# Shaping an antibody against an S4 domain protein

The starting design is an antibody Fv whose heavy and light chains both rest on an RNA-binding S4 domain-containing protein from an unclassified Catenovulum.

Target sequence: MNIIVIKQQPIELYKLLKLEALVYGGGEAKMVIADGLVKLNGRTETQKRKKILAGDIIEFNGESFQVELAPDTELTADDLAEVERIKQLRQIEPAEPTTQTAKKPKRRPIQF

Starting design: VH: EVQLQESGTELVKPGASVKISCKASGYTFTSTDIHWVKQRPEQGLEWIGYIYLYSGYTKYNEKFKVKATLTADQSSSTAYMQLNSLTSEDSAVYFCKRIKMRKIPEEYWGQGTTLTVSS VL: DIELTQSPSSLSASLGGKVTITCKASQDIDYELGWYQHKPGKGPRLLIHYTSALQPGIPSRFRGSGSGRDYSFSISNLEGGDIATYYCLQWWDGQTFGGGTKLEIK

Numbering runs sequentially along each chain. The target's loop residue Y24 sits between CDR-H3 and the light chain, CDR-H2 covers target E28, M31, V32, D35, L37 and F60, and CDR-L1 and CDR-L2 meet target K18. All structures and outcomes here are a structural model's predictions, plausible but untested. Each candidate is built on, and compared with, the running best, initially the starting design.

## 1. Heavy-chain P105I

Problem: P105 in CDR-H3 has no steady target contact. What does P105I do?

Solution: Computed binding goes up, and this becomes the running best. I105 grazes target A21 and Y24, while heavy-chain R102 gains packing on target L22. Removing proline may let the loop settle closer.

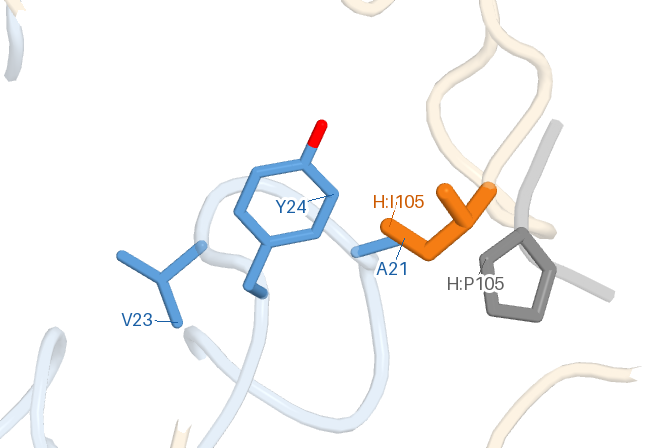
Heavy-chain P105I near target A21, V23 and Y24, with the old side chain gray, the new orange and the target blue. Throughout, dashed lines are the polar contacts of just the one model drawn; the text goes by what most predictions agree on, which may be fewer bonds.

## 2. Heavy-chain Y57F and I105P

Problem: Y57 in CDR-H2 lies against target M31, D35 and L37, hydrogen-bonding to D35, while I105 grazes A21 and Y24. How do Y57F and I105P fare?

Solution: The candidate underperforms in silico. F57 loses the hydrogen bond and M31, and heavy-chain R102 leaves target L22 and F65. Either the missing hydroxyl or the restored proline could be responsible.

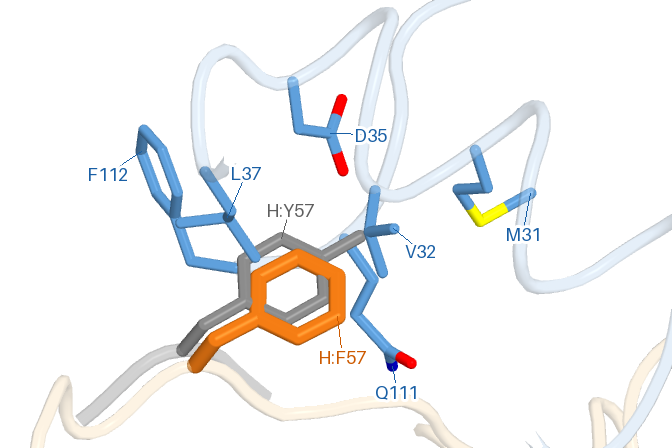
Heavy-chain Y57F beside target M31, V32, D35 and L37.

## 3. Heavy-chain Y52K and Y57N

Problem: Y52 in CDR-H2 hydrogen-bonds to target E28 and covers V32, L37, F60 and N61, next to Y57 on D35 and L37. What follows from Y52K with Y57N?

Solution: Predicted binding is far weaker, with no reliable placement. Charged and polar side chains probably suit this largely hydrophobic patch poorly.

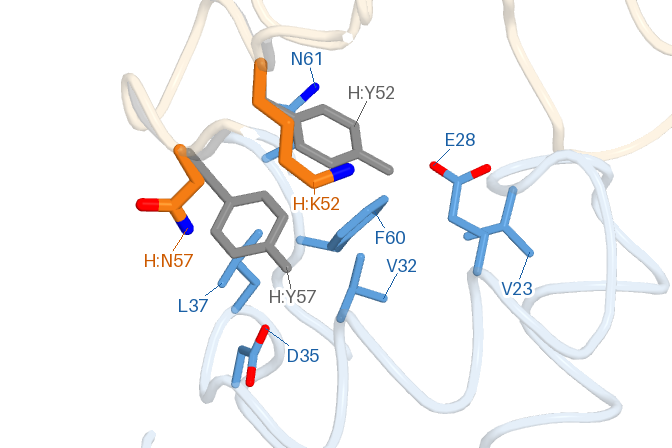
Heavy-chain Y52K and Y57N overlaid on the earlier pose, near target E28, D35, L37 and F60.

## 4. Heavy-chain M101Y and light-chain W91Y

Problem: M101 in CDR-H3 brushes target A21, while W91 in CDR-L3 contacts target Y24 and hydrogen-bonds to its backbone. What if both become tyrosine?

Solution: The pair outperforms in silico and is carried forward. The pose shifts, with Y101 against target A21, L22 and V23, and Y91 against Y24 and G25. Broader coverage of this loop may explain the gain, though neither substitution is tested alone.

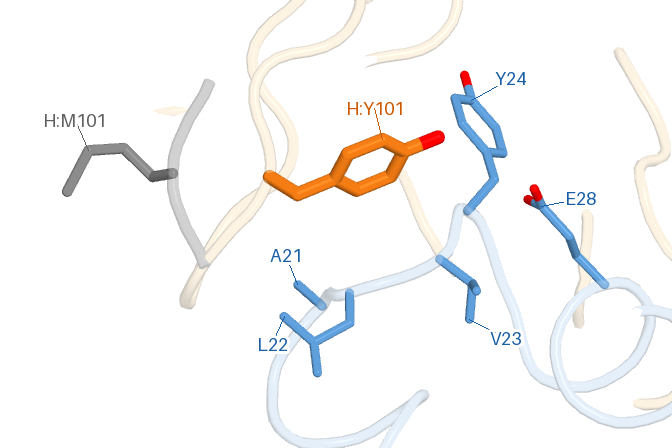
Heavy-chain M101Y beside target A21, L22, V23 and Y24.

## 5. Heavy-chain K103R and light-chain W92H

Problem: K103 in CDR-H3 makes a salt bridge and a backbone hydrogen bond with target E20, and W92 in CDR-L3 rests on target G27. What do K103R and W92H change?

Solution: Computed binding holds level, so the running best stays. R103 only skims target I3, E20 and A21, while H92 forms a backbone hydrogen bond with G27. Losses and gains may cancel.

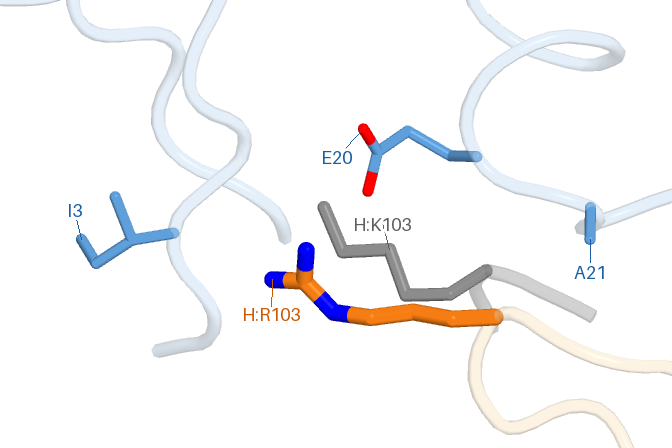
Heavy-chain K103R near target I3, E20 and A21.

## 6. Heavy-chain Y52L and light-chain Y50H

Problem: Y52 bonds to target E28 and covers the L37 patch, while Y50 in CDR-L2 touches and hydrogen-bonds to target K18. How do Y52L and Y50H compare?

Solution: Predicted binding is about the same, and neither is kept. L52 lightly touches target L37, F60 and N61, and H50 grazes K18. Both hydrogen bonds seem dispensable, and leucine may supply enough hydrophobic bulk.

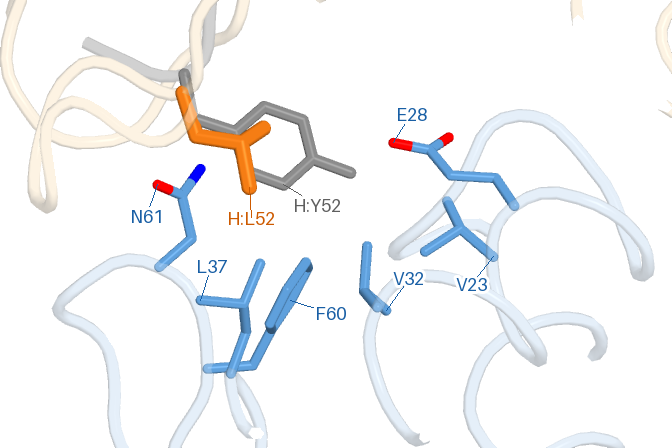
Heavy-chain Y52L near target E28, V32, L37, F60 and N61.

## 7. Heavy-chain R102F and light-chain L89I

Problem: R102 in CDR-H3 salt-bridges to target E20, bonds to the I3 and A21 backbones, and lies on L22 and F65. L89 in CDR-L3 brushes target Y24. What about R102F with L89I?

Solution: The candidate roughly ties in silico and is set aside. F102 keeps the A21 backbone bond and covers target N2, I4, L22 and F65, while I89 loses contact. Hydrophobic packing plausibly replaces the salt bridge.

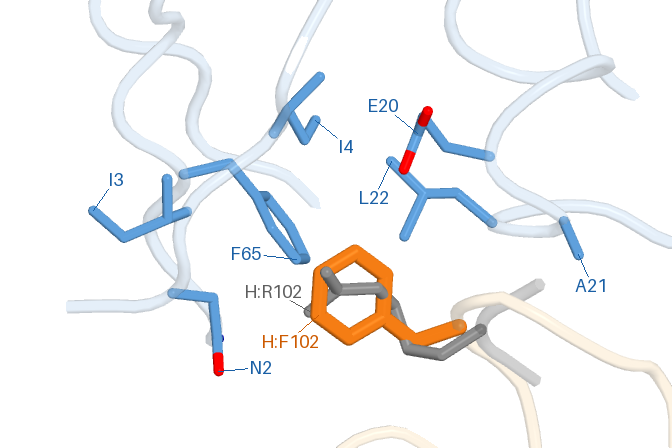
Heavy-chain R102F among target N2, I4, E20, L22 and F65.

## 8. Heavy-chain Y50N and light-chain E32F

Problem: Heavy-chain Y50 in CDR-H2 skims target E28 and M31. E32 in CDR-L1 lies on target G25 and G26, bonding to the G26 and G27 backbones. What happens with Y50N and E32F?

Solution: Computed binding goes down sharply, and the pose is uncertain. Phenylalanine cannot replace glutamate's hydrogen bonds to these helix glycines, although Y50N may also contribute.

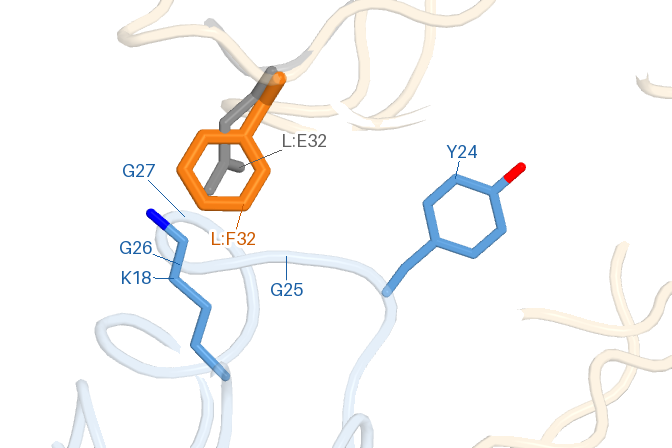
Light-chain E32F overlaid on the earlier pose, near target K18, G25, G26 and G27.

## 9. Heavy-chain R102I and light-chain Y91D

Problem: R102 contacts target I3, E20, A21, L22 and F65, while Y91 covers target Y24 and G25. Where do R102I and Y91D lead?

Solution: The pair underperforms badly in silico, without a dependable pose. Burying aspartate beside Y24 could be costly, and isoleucine may lack the reach of arginine or phenylalanine.

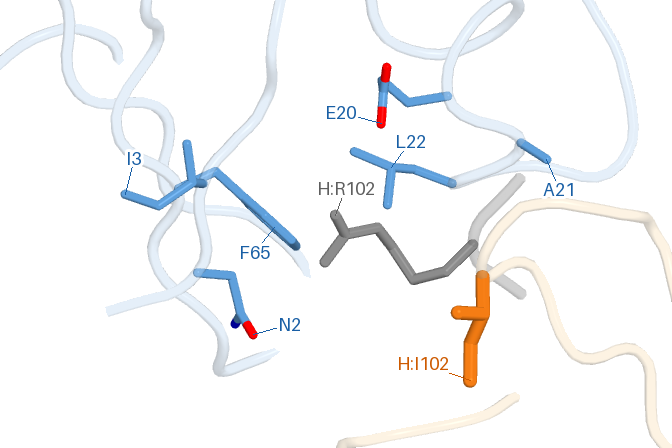
Heavy-chain R102I overlaid on the earlier pose, near target E20, L22 and F65.

## 10. Heavy-chain Y57G and T58S

Problem: Y57 contacts target M31, D35 and L37, while neighboring T58 has no steady partner. What is the effect of Y57G with T58S?

Solution: Predicted binding is much weaker. Neither new residue holds a target contact. Losing the tyrosine's ring and D35 hydrogen bond is the likelier cause, though T58S is not tested separately.

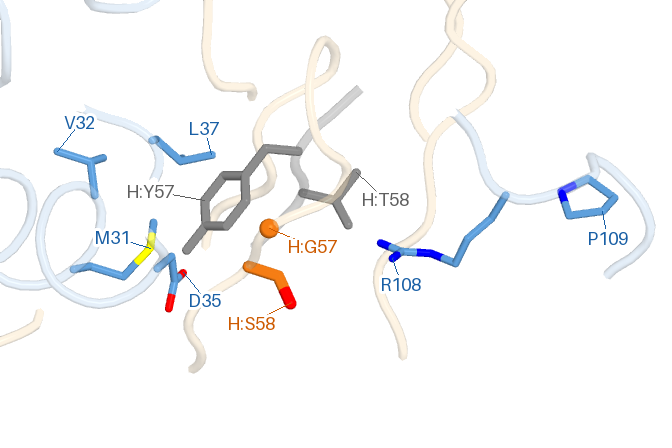
Heavy-chain Y57G and T58S near target M31, V32, D35 and L37.

## 11. Heavy-chain T32Y

Problem: T32 in CDR-H1 just reaches target N61. How does T32Y fare?

Solution: Computed binding goes down steeply, and the complex cannot be placed with confidence. The slight original contact does not explain this, but a rigid ring may crowd the surrounding loops.

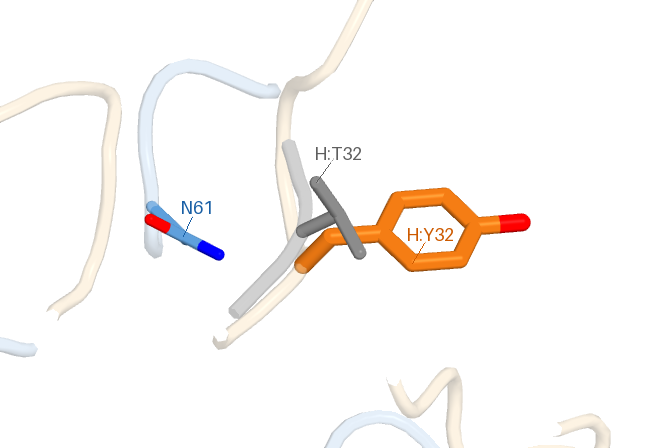
Heavy-chain T32Y overlaid on the earlier pose, near target N61.

## 12. Light-chain G94L

Problem: G94 in CDR-L3 makes no lasting target contact. What does G94L do?

Solution: Predicted binding is stronger, giving a new running best. L94 settles on target M31, likely a good hydrophobic match. Heavy-chain Y57 also gains target V32, and heavy-chain K59 forms a salt bridge with target D35.

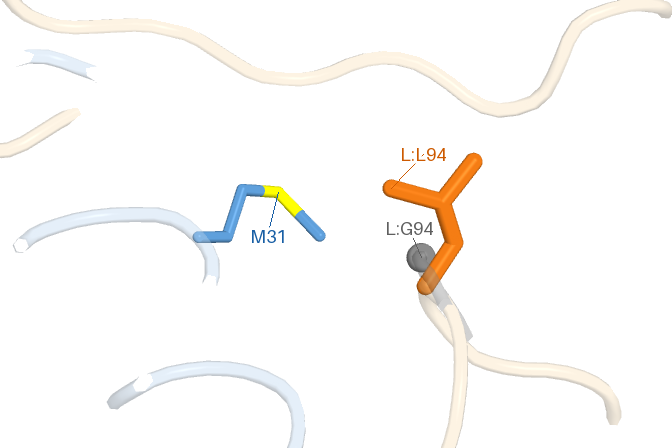
Light-chain G94L beside target M31.

## 13. Heavy-chain S31G and light-chain Q95F

Problem: S31 in CDR-H1 brushes target N61 and E63, and Q95 in CDR-L3 grazes target Y24. What comes of S31G with Q95F?

Solution: Computed binding goes up, and both join the running best. G31 forms a backbone hydrogen bond with N61, and F95 packs against Y24. A closer backbone approach and added aromatic contact could each help.

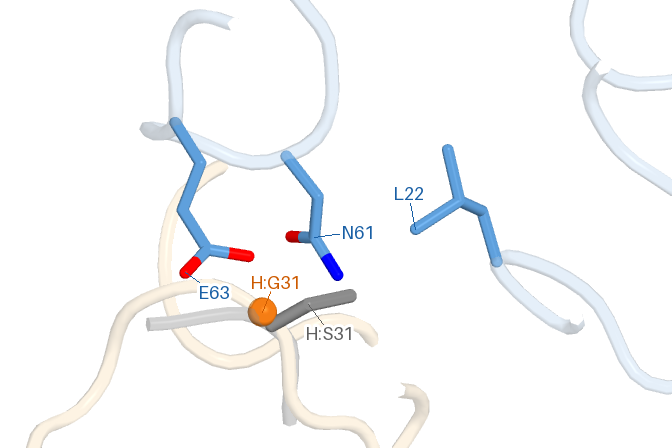
Heavy-chain S31G near target L22, N61 and E63.

## 14. Heavy-chain G31S and light-chain Y91A

Problem: G31 bonds to the backbone of target N61, and Y91 covers target Y24 and G25. How do G31S and Y91A perform?

Solution: They underperform in silico. S31 hydrogen-bonds to target N61 and E63, but A91 loses G25, and light-chain E32 loses some contact with target G26 and G27. The missing ring may loosen this region, though the serine could share responsibility.

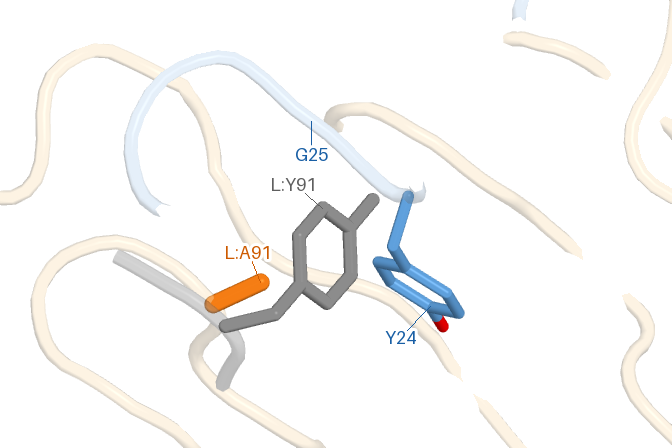
Light-chain Y91A beside target Y24 and G25.

## 15. Heavy-chain T32Q and light-chain Y50I

Problem: T32 skims target N61, and light-chain Y50 rests on target K18 and G25. What do T32Q and Y50I bring?

Solution: Predicted binding barely moves, and the running best stands. Q32 still skims N61, and I50 only grazes K18. Flexible glutamine may fit where tyrosine did not.

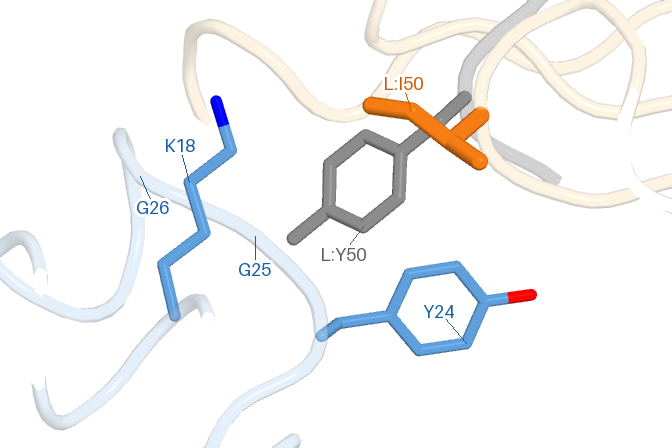
Light-chain Y50I near target K18, Y24, G25 and G26.

## 16. Light-chain H49R and Y50M

Problem: Framework residue H49 touches target Y24 and bonds to its backbone, beside Y50 on K18 and G25. What happens with H49R and Y50M?

Solution: Computed binding is essentially unchanged, and neither is adopted. R49 preserves the backbone bond and M50 lies along K18, which apparently suffices.

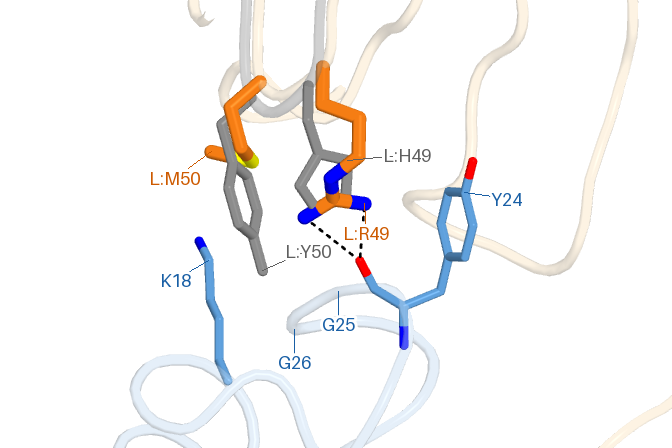
Light-chain H49R and Y50M near target K18, Y24, G25 and G26.

## 17. Heavy-chain Y52S

Problem: Y52 bonds to target E28 and covers V32, L37, F60 and N61. What does Y52S do?

Solution: Predicted binding is far weaker. S52 has no steady contact, and the pose shifts. Since leucine was tolerated, the loss of hydrophobic bulk probably matters more than the lost hydrogen bond.

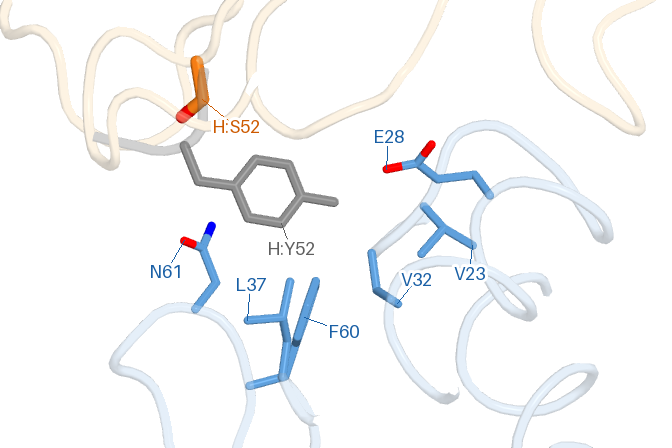
Heavy-chain Y52S near target E28, V32, L37, F60 and N61.

## The overall best

Candidate 13 is the best, far outperforming the start in silico with a confidently modelled interface. It carries heavy-chain S31G, M101Y and P105I, and light-chain W91Y, G94L and Q95F.

Final design: VH: EVQLQESGTELVKPGASVKISCKASGYTFTGTDIHWVKQRPEQGLEWIGYIYLYSGYTKYNEKFKVKATLTADQSSSTAYMQLNSLTSEDSAVYFCKRIKYRKIIEEYWGQGTTLTVSS VL: DIELTQSPSSLSASLGGKVTITCKASQDIDYELGWYQHKPGKGPRLLIHYTSALQPGIPSRFRGSGSGRDYSFSISNLEGGDIATYYCLQYWDLFTFGGGTKLEIK

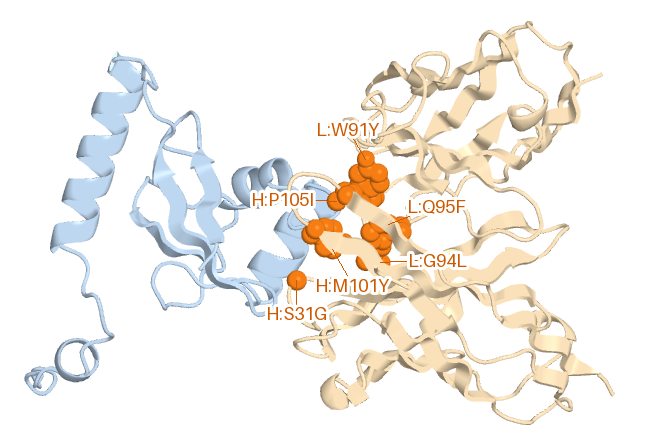
The final complex, with the target pale blue, the binder pale orange and side chains that differ from the start as orange spheres.

## What this target wants

The predictions favor enclosing the target's A21–G25 loop with aromatic and hydrophobic side chains: heavy-chain Y101 and I105, and light-chain Y91 and F95. They favor hydrophobic bulk at heavy-chain 52 over target L37 and F60, tyrosine at heavy-chain 57 beside target D35, and leucine at light-chain 94 on target M31. Light-chain E32 appears worth keeping for its bonds to the target's glycine backbone. Light-chain 50 tolerates several side chains, and heavy-chain 102 accepts arginine or phenylalanine.

Serine at heavy-chain 52 and tyrosine at heavy-chain 32 are each disfavored on their own. Paired substitutions suggest also avoiding small or charged residues at light-chain 91, lysine at heavy-chain 52, and loss of the ring at heavy-chain 57.